A binder for this site on a plasmid stabilization protein from Lactococcus has to cover chemically mixed ground. Aromatic and aliphatic side chains from helices and strands lie among lysines, small polar residues and exposed backbone, so nonpolar surface must be buried without depriving polar groups of both water and a partner.

The target sequence was: MRGTDLEYRIEYDPSVLDKISDIRDYISNVLLNPTTADKRVKNIFDDIEKIKYMPEGYPSADEKIGKRLSQKFDTRFTLIVSKKYMVFFFIDNQRIVVSHLLPTSTNYFDLFI

The starting design, a minibinder of 67 residues, was: SLNMKLSKEQVENAKLLYNFLKAQLEAVQSMDGGDDEDTRELIRSLKSQIAAIKEILEEAEKQAAQQ

The two are predicted to dock like this:
């Protein structure tokens, strides 16, 4: 049993960890800037950790999009790292599950149409 | 191309895309910070995508009304 049941823990969908790894690899190996790559990964994890402070205060992705992204859970979203990424997550008791991470500048047309 | 006739499923997906882009633009504009060039470019890109999908949806509505 935990000492404080009011604390949330962050869990990451494997696809999100793969995306973060791809981000790191691109900056380090393609842009040849391993220091920036490490810093970017740290900033991603640090900003995601901030969701713990008031996770239920973030807007509903399902409501804004008009479709449920999960059959079971209510999906919420926020922007992180100076608005560079959009993060989707849901809350399951004391567990915050980060389900998607997408770049904000992505051309979404081909993904939807 | 914009002259393609969209299926019913594609029209519904285009509506979801429109809503998603609007939500992202709202979030970008409401968050602290960001009167820098990167944020302005992001806003321009989102507005351009929203305008394009809106034209697609308007054309689809006209075609449906002609059935």
């Amino acid at each position: 049993m935990r000492g404080t049941d009011l604390e949330y823990r962050i869990e990451y969908d494997p696809s999100v960890l793969d995306k973060i790894s791809d981000i790191r690899d691109y900056i380090s190996n393609v842009l040849l800037n391993p220091t920036t790559a490490d810093k970017r990964v740290k900033n991603i994890f640090d900003d995601i950790e901030k969701i713990k402070y008031m996770p239920e205060g973030y807007p509903s992705a399902d409501e804004k999009i008009g479709k449920r992204l999960s059959q079971k859970f209510d999906t919420r979203f926020t922007l992180i790292v100076s608005k560079k990424y959009m993060v989707f997550f849901f809350i399951d008791n004391q567990r915050i599950v980060v389900s998607h991470l997408l770049p904000t500048s992505t051309n979404y047309f081909d993904l939807f149409i | 191309s914009l002259n393609m006739k969209l299926s019913k499923e594609q029209v519904e997906n285009a509506k979801l895309l429109y809503n998603f882009l609007k939500a992202q633009l709202e979030a970008v504009q409401s968050m602290d910070g960001g009167d820098d060039e990167d944020t302005r470019e992001l806003i321009r890109s989102l507005k351009s995508q929203i305008a394009a999908i809106k034209e697609i949806l308007e054309e689809a509505e006209k075609q449906a009304a002609q059935q």

The binder's first helix laid Leu16, Leu17, Phe20 and Leu21 against a region that included target Tyr108 and Phe112, then ran on toward target Leu79. Its second helix met the stretch from target Thr104 to Phe109. All structures and changes in binding described here were predicted, and none was measured. Each variant was made from, and compared with, the best design so far, called the baseline.

The first variant carried Glu26Gln, and relative to the baseline its predicted binding deteriorated. Glu26, in the binder's first helix, had formed a salt bridge with target Lys64. Glutamine has nearly the same shape but no charge, which suggested that the charge mattered, although the variant could not be placed on the target reliably.

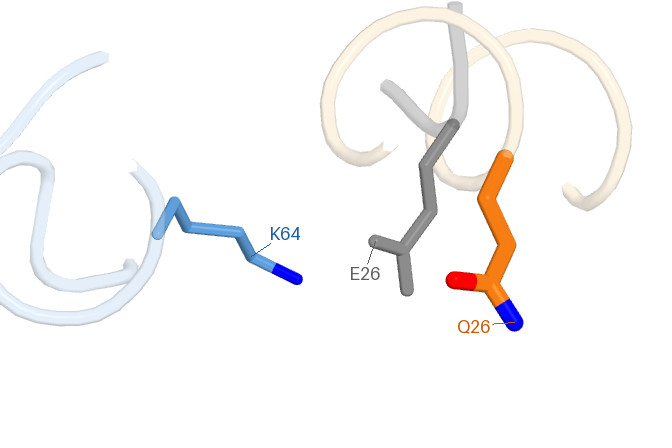
Glu26Gln is shown beside target Lys64, with the old side chain gray, the new one orange and the target's residues blue. Only one of the repeated predictions is pictured each time, with dashes for its possible hydrogen bonds; the description keeps to bonds found in a majority of the models.

The next variant combined Gln10Leu and Val28Ala, and the computed verdict was destabilizing for binding. In the first helix, Gln10 had only grazed target Ile113, whereas Val28 had rested against target Leu79 and hydrogen-bonded through its backbone to target Lys83. Alanine may have left that leucine less well covered, but the new contacts were uncertain and the two effects could not be separated.

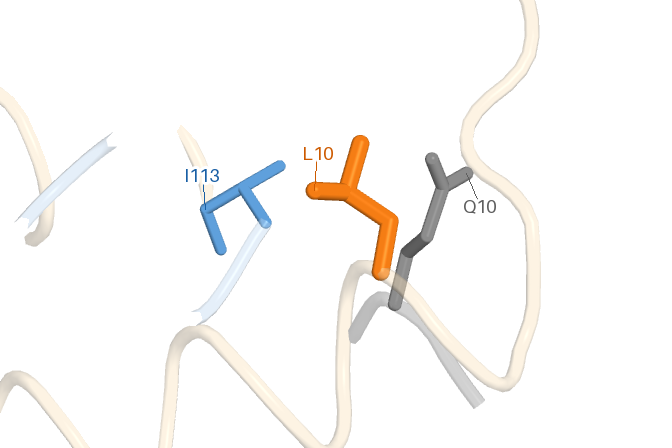
Gln10Leu is shown near target Ile113, with the variant laid onto the earlier design's pose.

With Leu16Met and Asp32Tyr in place, predicted binding fell. Binder Leu16 had lain against target Lys67 and Phe112, while Asp32, in the loop between the helices, had brushed target Lys83. No dependable pose emerged. Either a more flexible chain at position 16 or the loss of a negative charge near the lysine could have been responsible.

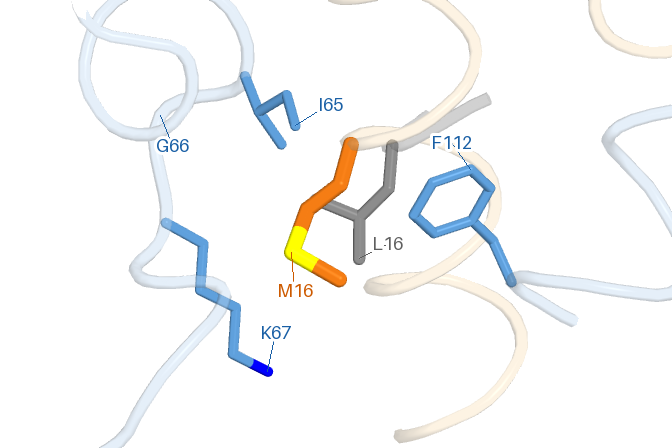
Leu16Met is shown with target Ile65, Gly66, Lys67 and Phe112.

For this binder, Leu42Tyr was predicted to hinder binding. Leu42, in the second helix, had fitted against the target's loop residues Thr104 and Ser105. A long, rigid phenol may have been hard to accommodate there, though the model of the complex was too uncertain to show a clash.

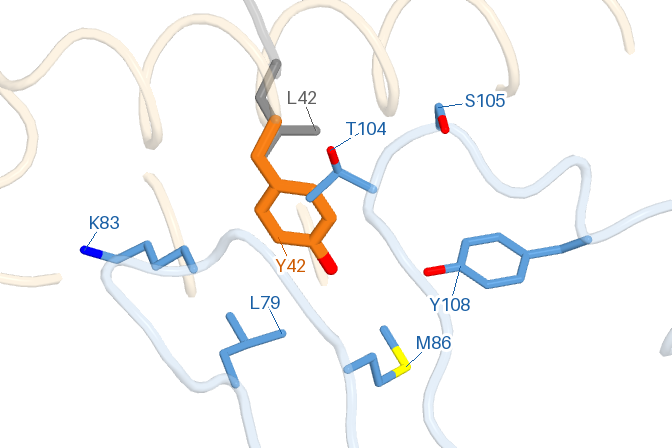
Leu42Tyr is shown among target residues including Lys83, Thr104 and Ser105.

The modelled interaction made by the Gln49Phe variant lost strength against the baseline. From the second helix, Gln49 had hydrogen-bonded to the backbone of target Tyr108. A phenylalanine side chain cannot make that bond. Its position remained unresolved, but nearby aromatic residues on the target apparently offered too little compensation.

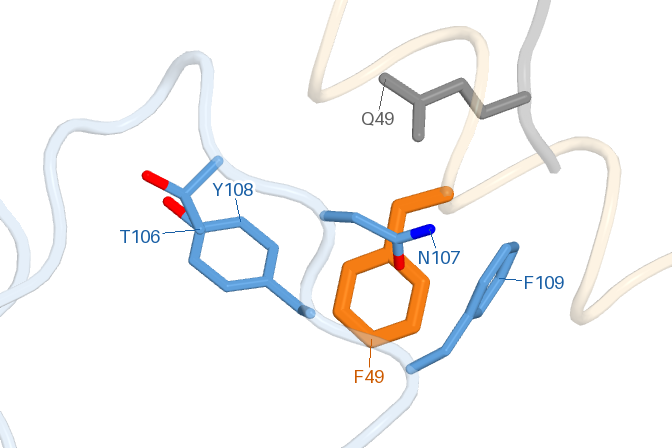
Gln49Phe is shown with target Thr106, Asn107, Tyr108 and Phe109.

In the variant carrying Leu17Val and Gln24Arg, engagement with the target was expected to fade. Binder Leu17 had touched the rings of target Tyr108, Phe109 and Phe112, and Gln24, further along the first helix, had met target Met86 and Thr104. Valine shortens the reach toward the rings, while arginine brings charge to a partly nonpolar surface. Without a trustworthy structure, either remained a possible cause.

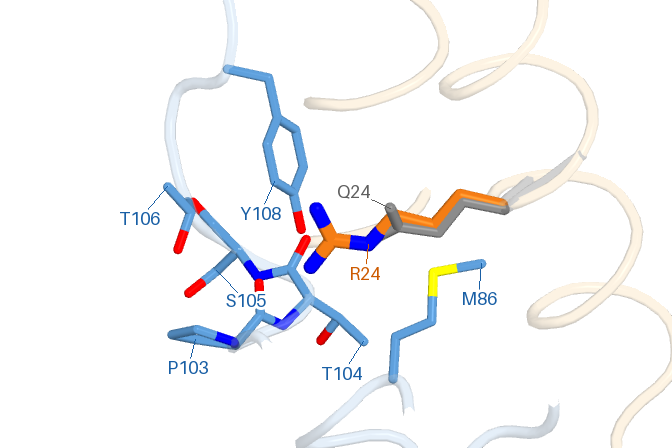
Gln24Arg is overlaid on the earlier design's pose, near target Met86, Thr104 and Tyr108.

For Asn19Glu, computed binding deteriorated relative to the baseline. Asn19, in the first helix, had both leaned on target Ile65 and hydrogen-bonded to its backbone. Glutamate is longer and, when charged, has no side-chain hydrogen to donate. It may therefore have been unable to keep this arrangement, although its own contacts could not be established.

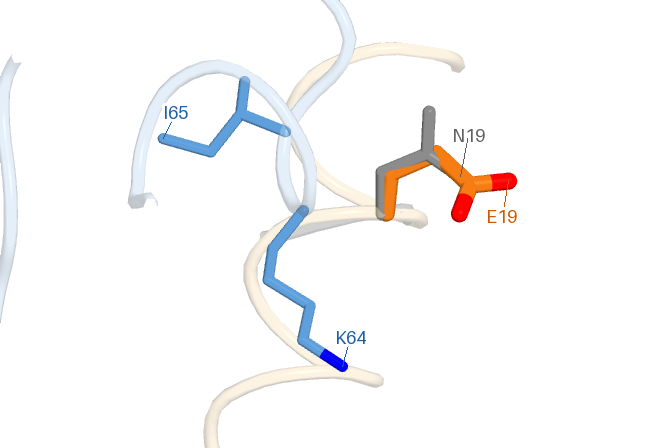
Asn19Glu is overlaid on the earlier design's pose, beside target Lys64 and Ile65.

The pair Leu16His and Ala27Ser was predicted to destabilize binding. Both substitutions put polar groups where the first helix had offered hydrocarbon, Leu16 to target Lys67 and Phe112 and Ala27 to target Leu79. Burying such groups without hydrogen-bond partners is generally costly, but no reliable pose was available to show whether that happened at either site.

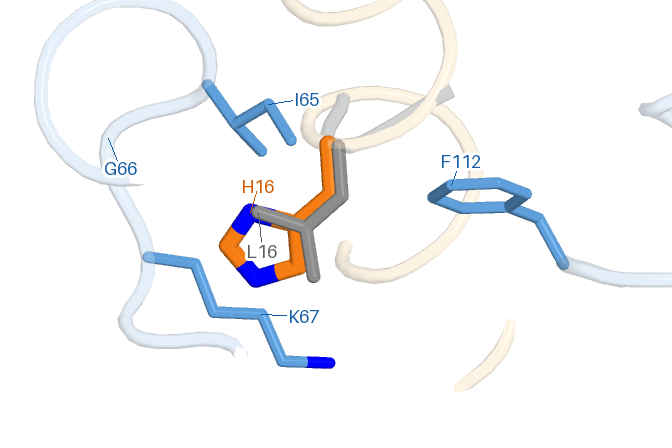
Leu16His is shown with target Ile65, Gly66, Lys67 and Phe112.

With Gln24Phe in place, modelled binding fell. The binder's glutamine had lain against target Met86 and Thor104, and where the replacement would sit was unclear. A broad ring cannot bend as glutamine does, so a mismatch of shape may have outweighed any benefit from the added nonpolar surface.

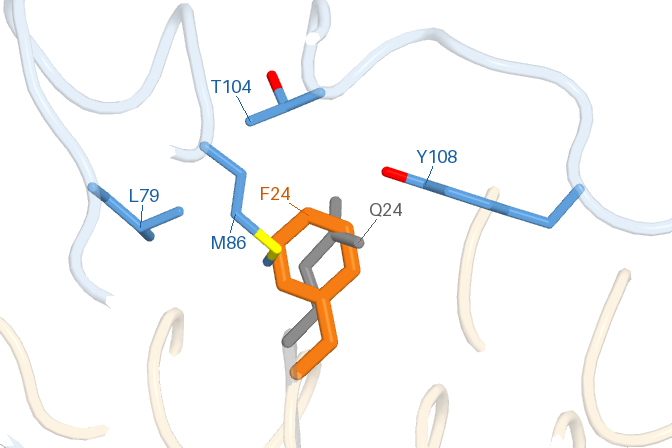
Gln24Phe is shown with target Leu79, Met86, Thr104 and Tyr108.

Leu42His hindered binding in the prediction. The binder gave up the leucine that had met target Thr104 and Ser105, and no firm contacts could be assigned to the histidine. Taken with the tyrosine variant, this suggested that the position suited a branched aliphatic side chain better than a flat ring bearing polar atoms.

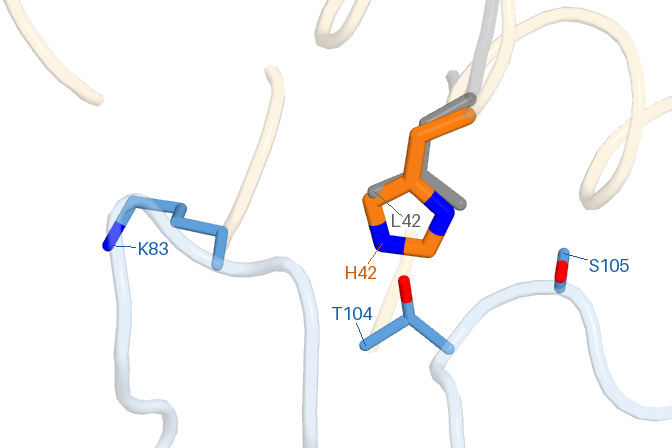
Leu42His is shown with target Lys83, Thr104 and Ser105.

The interaction made by the variant with Leu16Trp and Met31Ala was computed to lose strength against the baseline. Tryptophan added bulk where leucine had met target Lys67 and Phe112, and alanine removed most of a loop side chain that had covered target Leu79. Met31 had also made a backbone hydrogen bond to target Lys83, whose fate the uncertain pose left open. Every replacement of Leu16 had come with a second substitution, so a preference for leucine was only suggested.

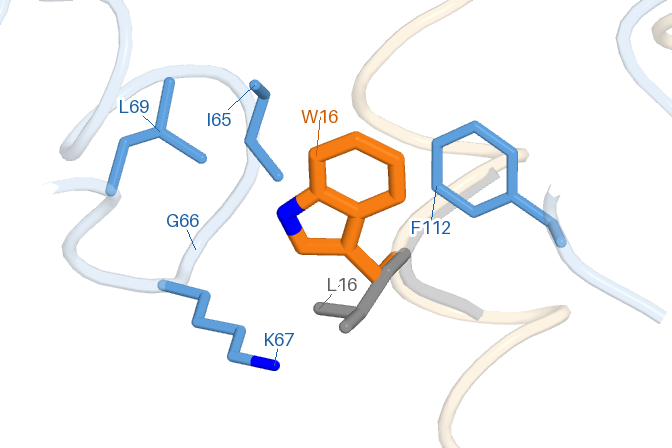
Leu16Trp is overlaid on the earlier design's pose, near target Lys67, Leu69 and Phe112.

The Thr39Asp variant's engagement with the target was expected to intensify. Thr39, in the second helix, had scarcely reached target Lys83, whereas aspartate settled against that lysine and formed a salt bridge with it. The gain probably came from placing a complementary charge where there had been little contact to lose. Asp39 was carried forward in the new baseline.

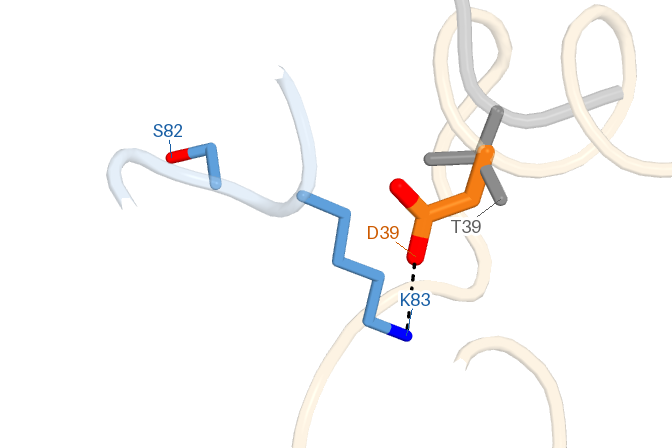
Thr39Asp is shown with target Ser82 and Lys83.

For Phe20Leu together with Val28Pro, predicted binding deteriorated sharply relative to this baseline. Binder Phe20 had nestled among target Ile65, Met86, Phe88, Tyr108 and Phe112, a hydrophobic cluster that leucine would fill less fully. Proline, which lacks a backbone amide hydrogen, could also have distorted the helix where Val28 had met target Leu79 and Lys83. The complex was too poorly defined to distinguish these explanations.

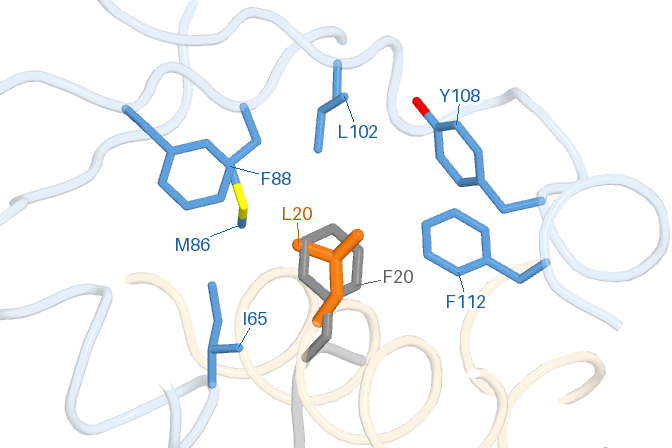
Phe20Leu is shown with target Ile65, Met86, Phe88, Leu102, Tyr108 and Phe112.

Another variant joined Gln10His to Lys15Arg, and the computed verdict was strongly destabilizing for binding. In the baseline's first helix, Gln10 now rested against target Ile113, while Lys15 had no consistent partner on the target. The variant yielded no reliable pose, and these modest contacts did not explain so large a loss.

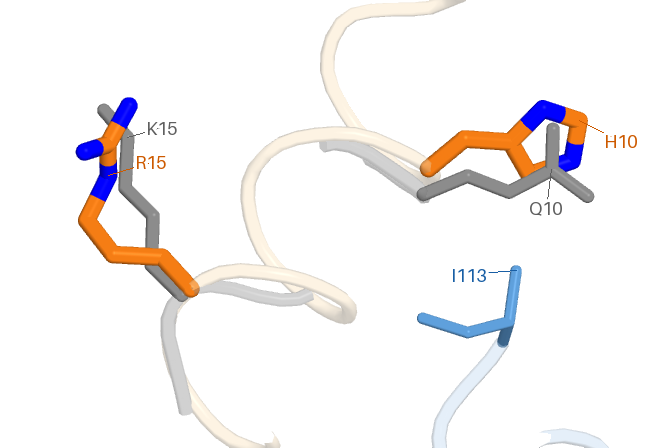
Gln10His and Lys15Arg are overlaid on the earlier design's pose, with target Ile113 drawn.

With Asp39Tyr in place, predicted binding fell steeply. The substitution removed the binder carboxylate that had paired with target Lys83 and introduced a bulky neutral ring whose placement was uncertain. Both threonine and tyrosine had thus fared worse than aspartate, supporting the inference that a compact negative group suited this position.

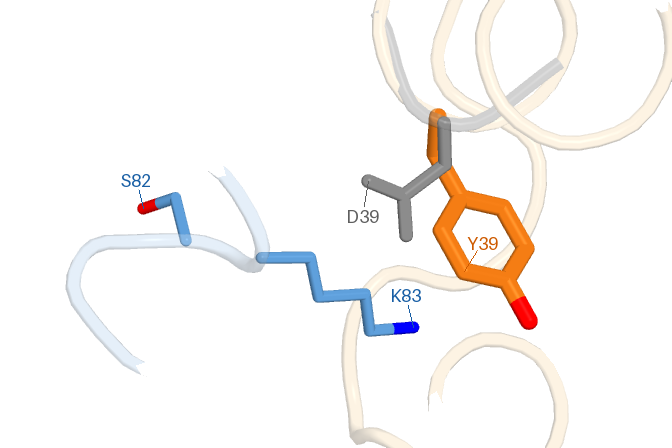
Asp39Tyr is overlaid on the earlier design's pose, beside target Ser82 and Lys83.

For this binder, Phe20Arg with Glu26Leu was predicted to hinder binding severely. The first substitution directed a charge toward the target's hydrophobic cluster, and the second removed the charge that had paired with target Lys64. Each plausibly opposed the local chemistry, but their shares of the loss were unknown, as were the new contacts.

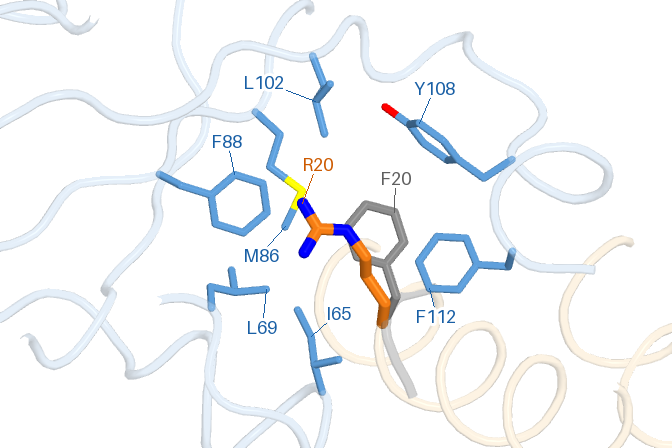
Phe20Arg is overlaid on the earlier design's pose, among target residues including Ile65, Met86, Phe88 and Tyr108.

The modelled interaction made by the Gln10Arg variant lost strength against the baseline. The binder's glutamine had rested on target Ile113, and arginine instead hydrogen-bonded to that residue's backbone. Further along the helix, binder Ala27 lost a contact with target Phe77. The new bond apparently did not repay the lost packing, which illustrated why a substitution has to be judged across the whole interface.

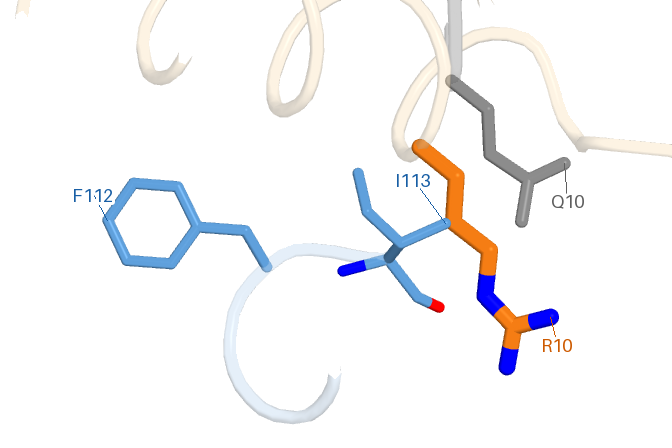
Gln10Arg is shown with target Phe112 and Ile113.

In the variant carrying Gln24Met and Ala52Lys, engagement with the target was expected to intensify greatly. Met24 kept the glutamine's partners, target Met86 and Thr104, but offered them a nonpolar chain. Being flexible and uncharged, it may have fitted where phenylalanine and arginine did not. In the second helix, Ala52 had made no lasting contact, whereas Lys52 reached target Phe109, presumably using its methylene groups against the ring.

Contacts also shifted elsewhere. Binder Ala14 gained contact with target Phe112, binder Phe20 with target Leu102, and binder Gln49 with target Asn107. Binder Asn13 lost its hydrogen bond to the backbone of target Phe112, binder Leu16 left that same residue, and binder Leu17 left target Phe109. Neither substitution was tested alone, so the credit belonged to the pair, and both were kept.

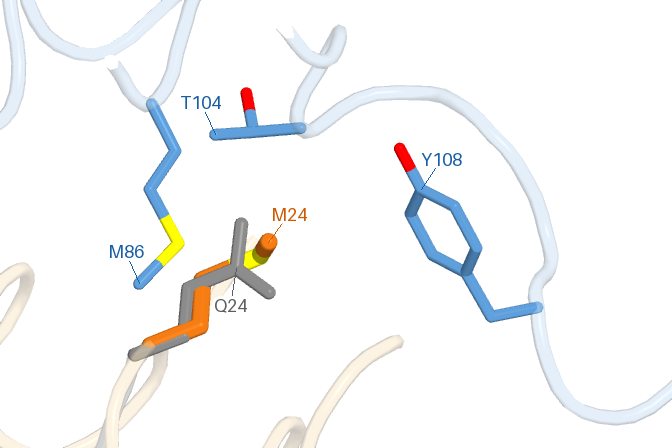
Gln24Met is shown with target Met86, Thr104 and Tyr108.

The best design overall therefore carried Gln24Met, Thr39Asp and Ala52Lys. Its interface was modelled with confidence, and its predicted binding was far better than that of the starting design.

Its sequence was: SLNMKLSKEQVENAKLLYNFLKAMLEAVQSMDGGDDEDDRELIRSLKSQIAKIKEILEEAEKQAAQQ

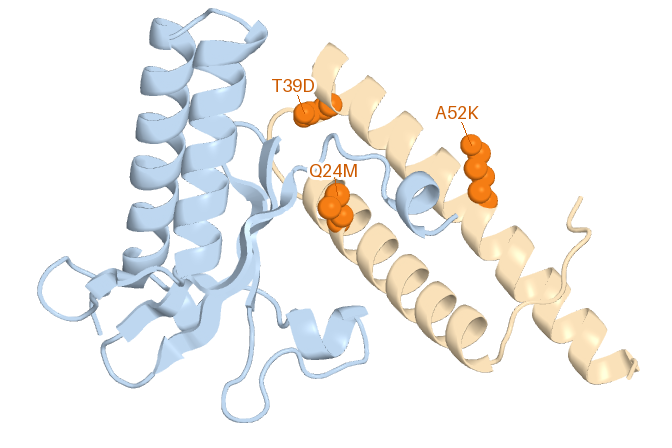
The whole final complex is shown with the target pale blue, the binder pale orange and the side chains that differ from the start as orange spheres.

For this target, the predictions favored a nonpolar helical face bordered by matched polar groups. At its center, binder Phe20 supplied an aromatic ring to target Ile65, Met86, Phe88, Leu102 and Tyr108. Binder Ala14, Leu17 and Leu21 together covered target Tyr108 and Phe112, binder Leu16 met target Lys67, and binder Ala27, Val28 and Met31 covered target Leu79. Flexible methionine at position 24 and long-reaching lysine at position 52 were favored as a pair, the lysine joining binder Ile53 and Ile56 around target Phe109. At the borders, the predictions favored acidic residues at binder positions 26 and 39, facing target Lys64 and Lys83 respectively, and amides at positions 19 and 49 that could hydrogen-bond to the target's backbone.

The clearest things to avoid, each predicted from single substitutions, were removing either acidic charge, placing glutamate at binder position 19 or arginine at position 10, and introducing the rings tried at positions 24, 39, 42 and 49. Shrinking the nonpolar side chains of the binding face or making them polar also appeared unfavorable, as did proline within the first helix, although that evidence came only from paired substitutions.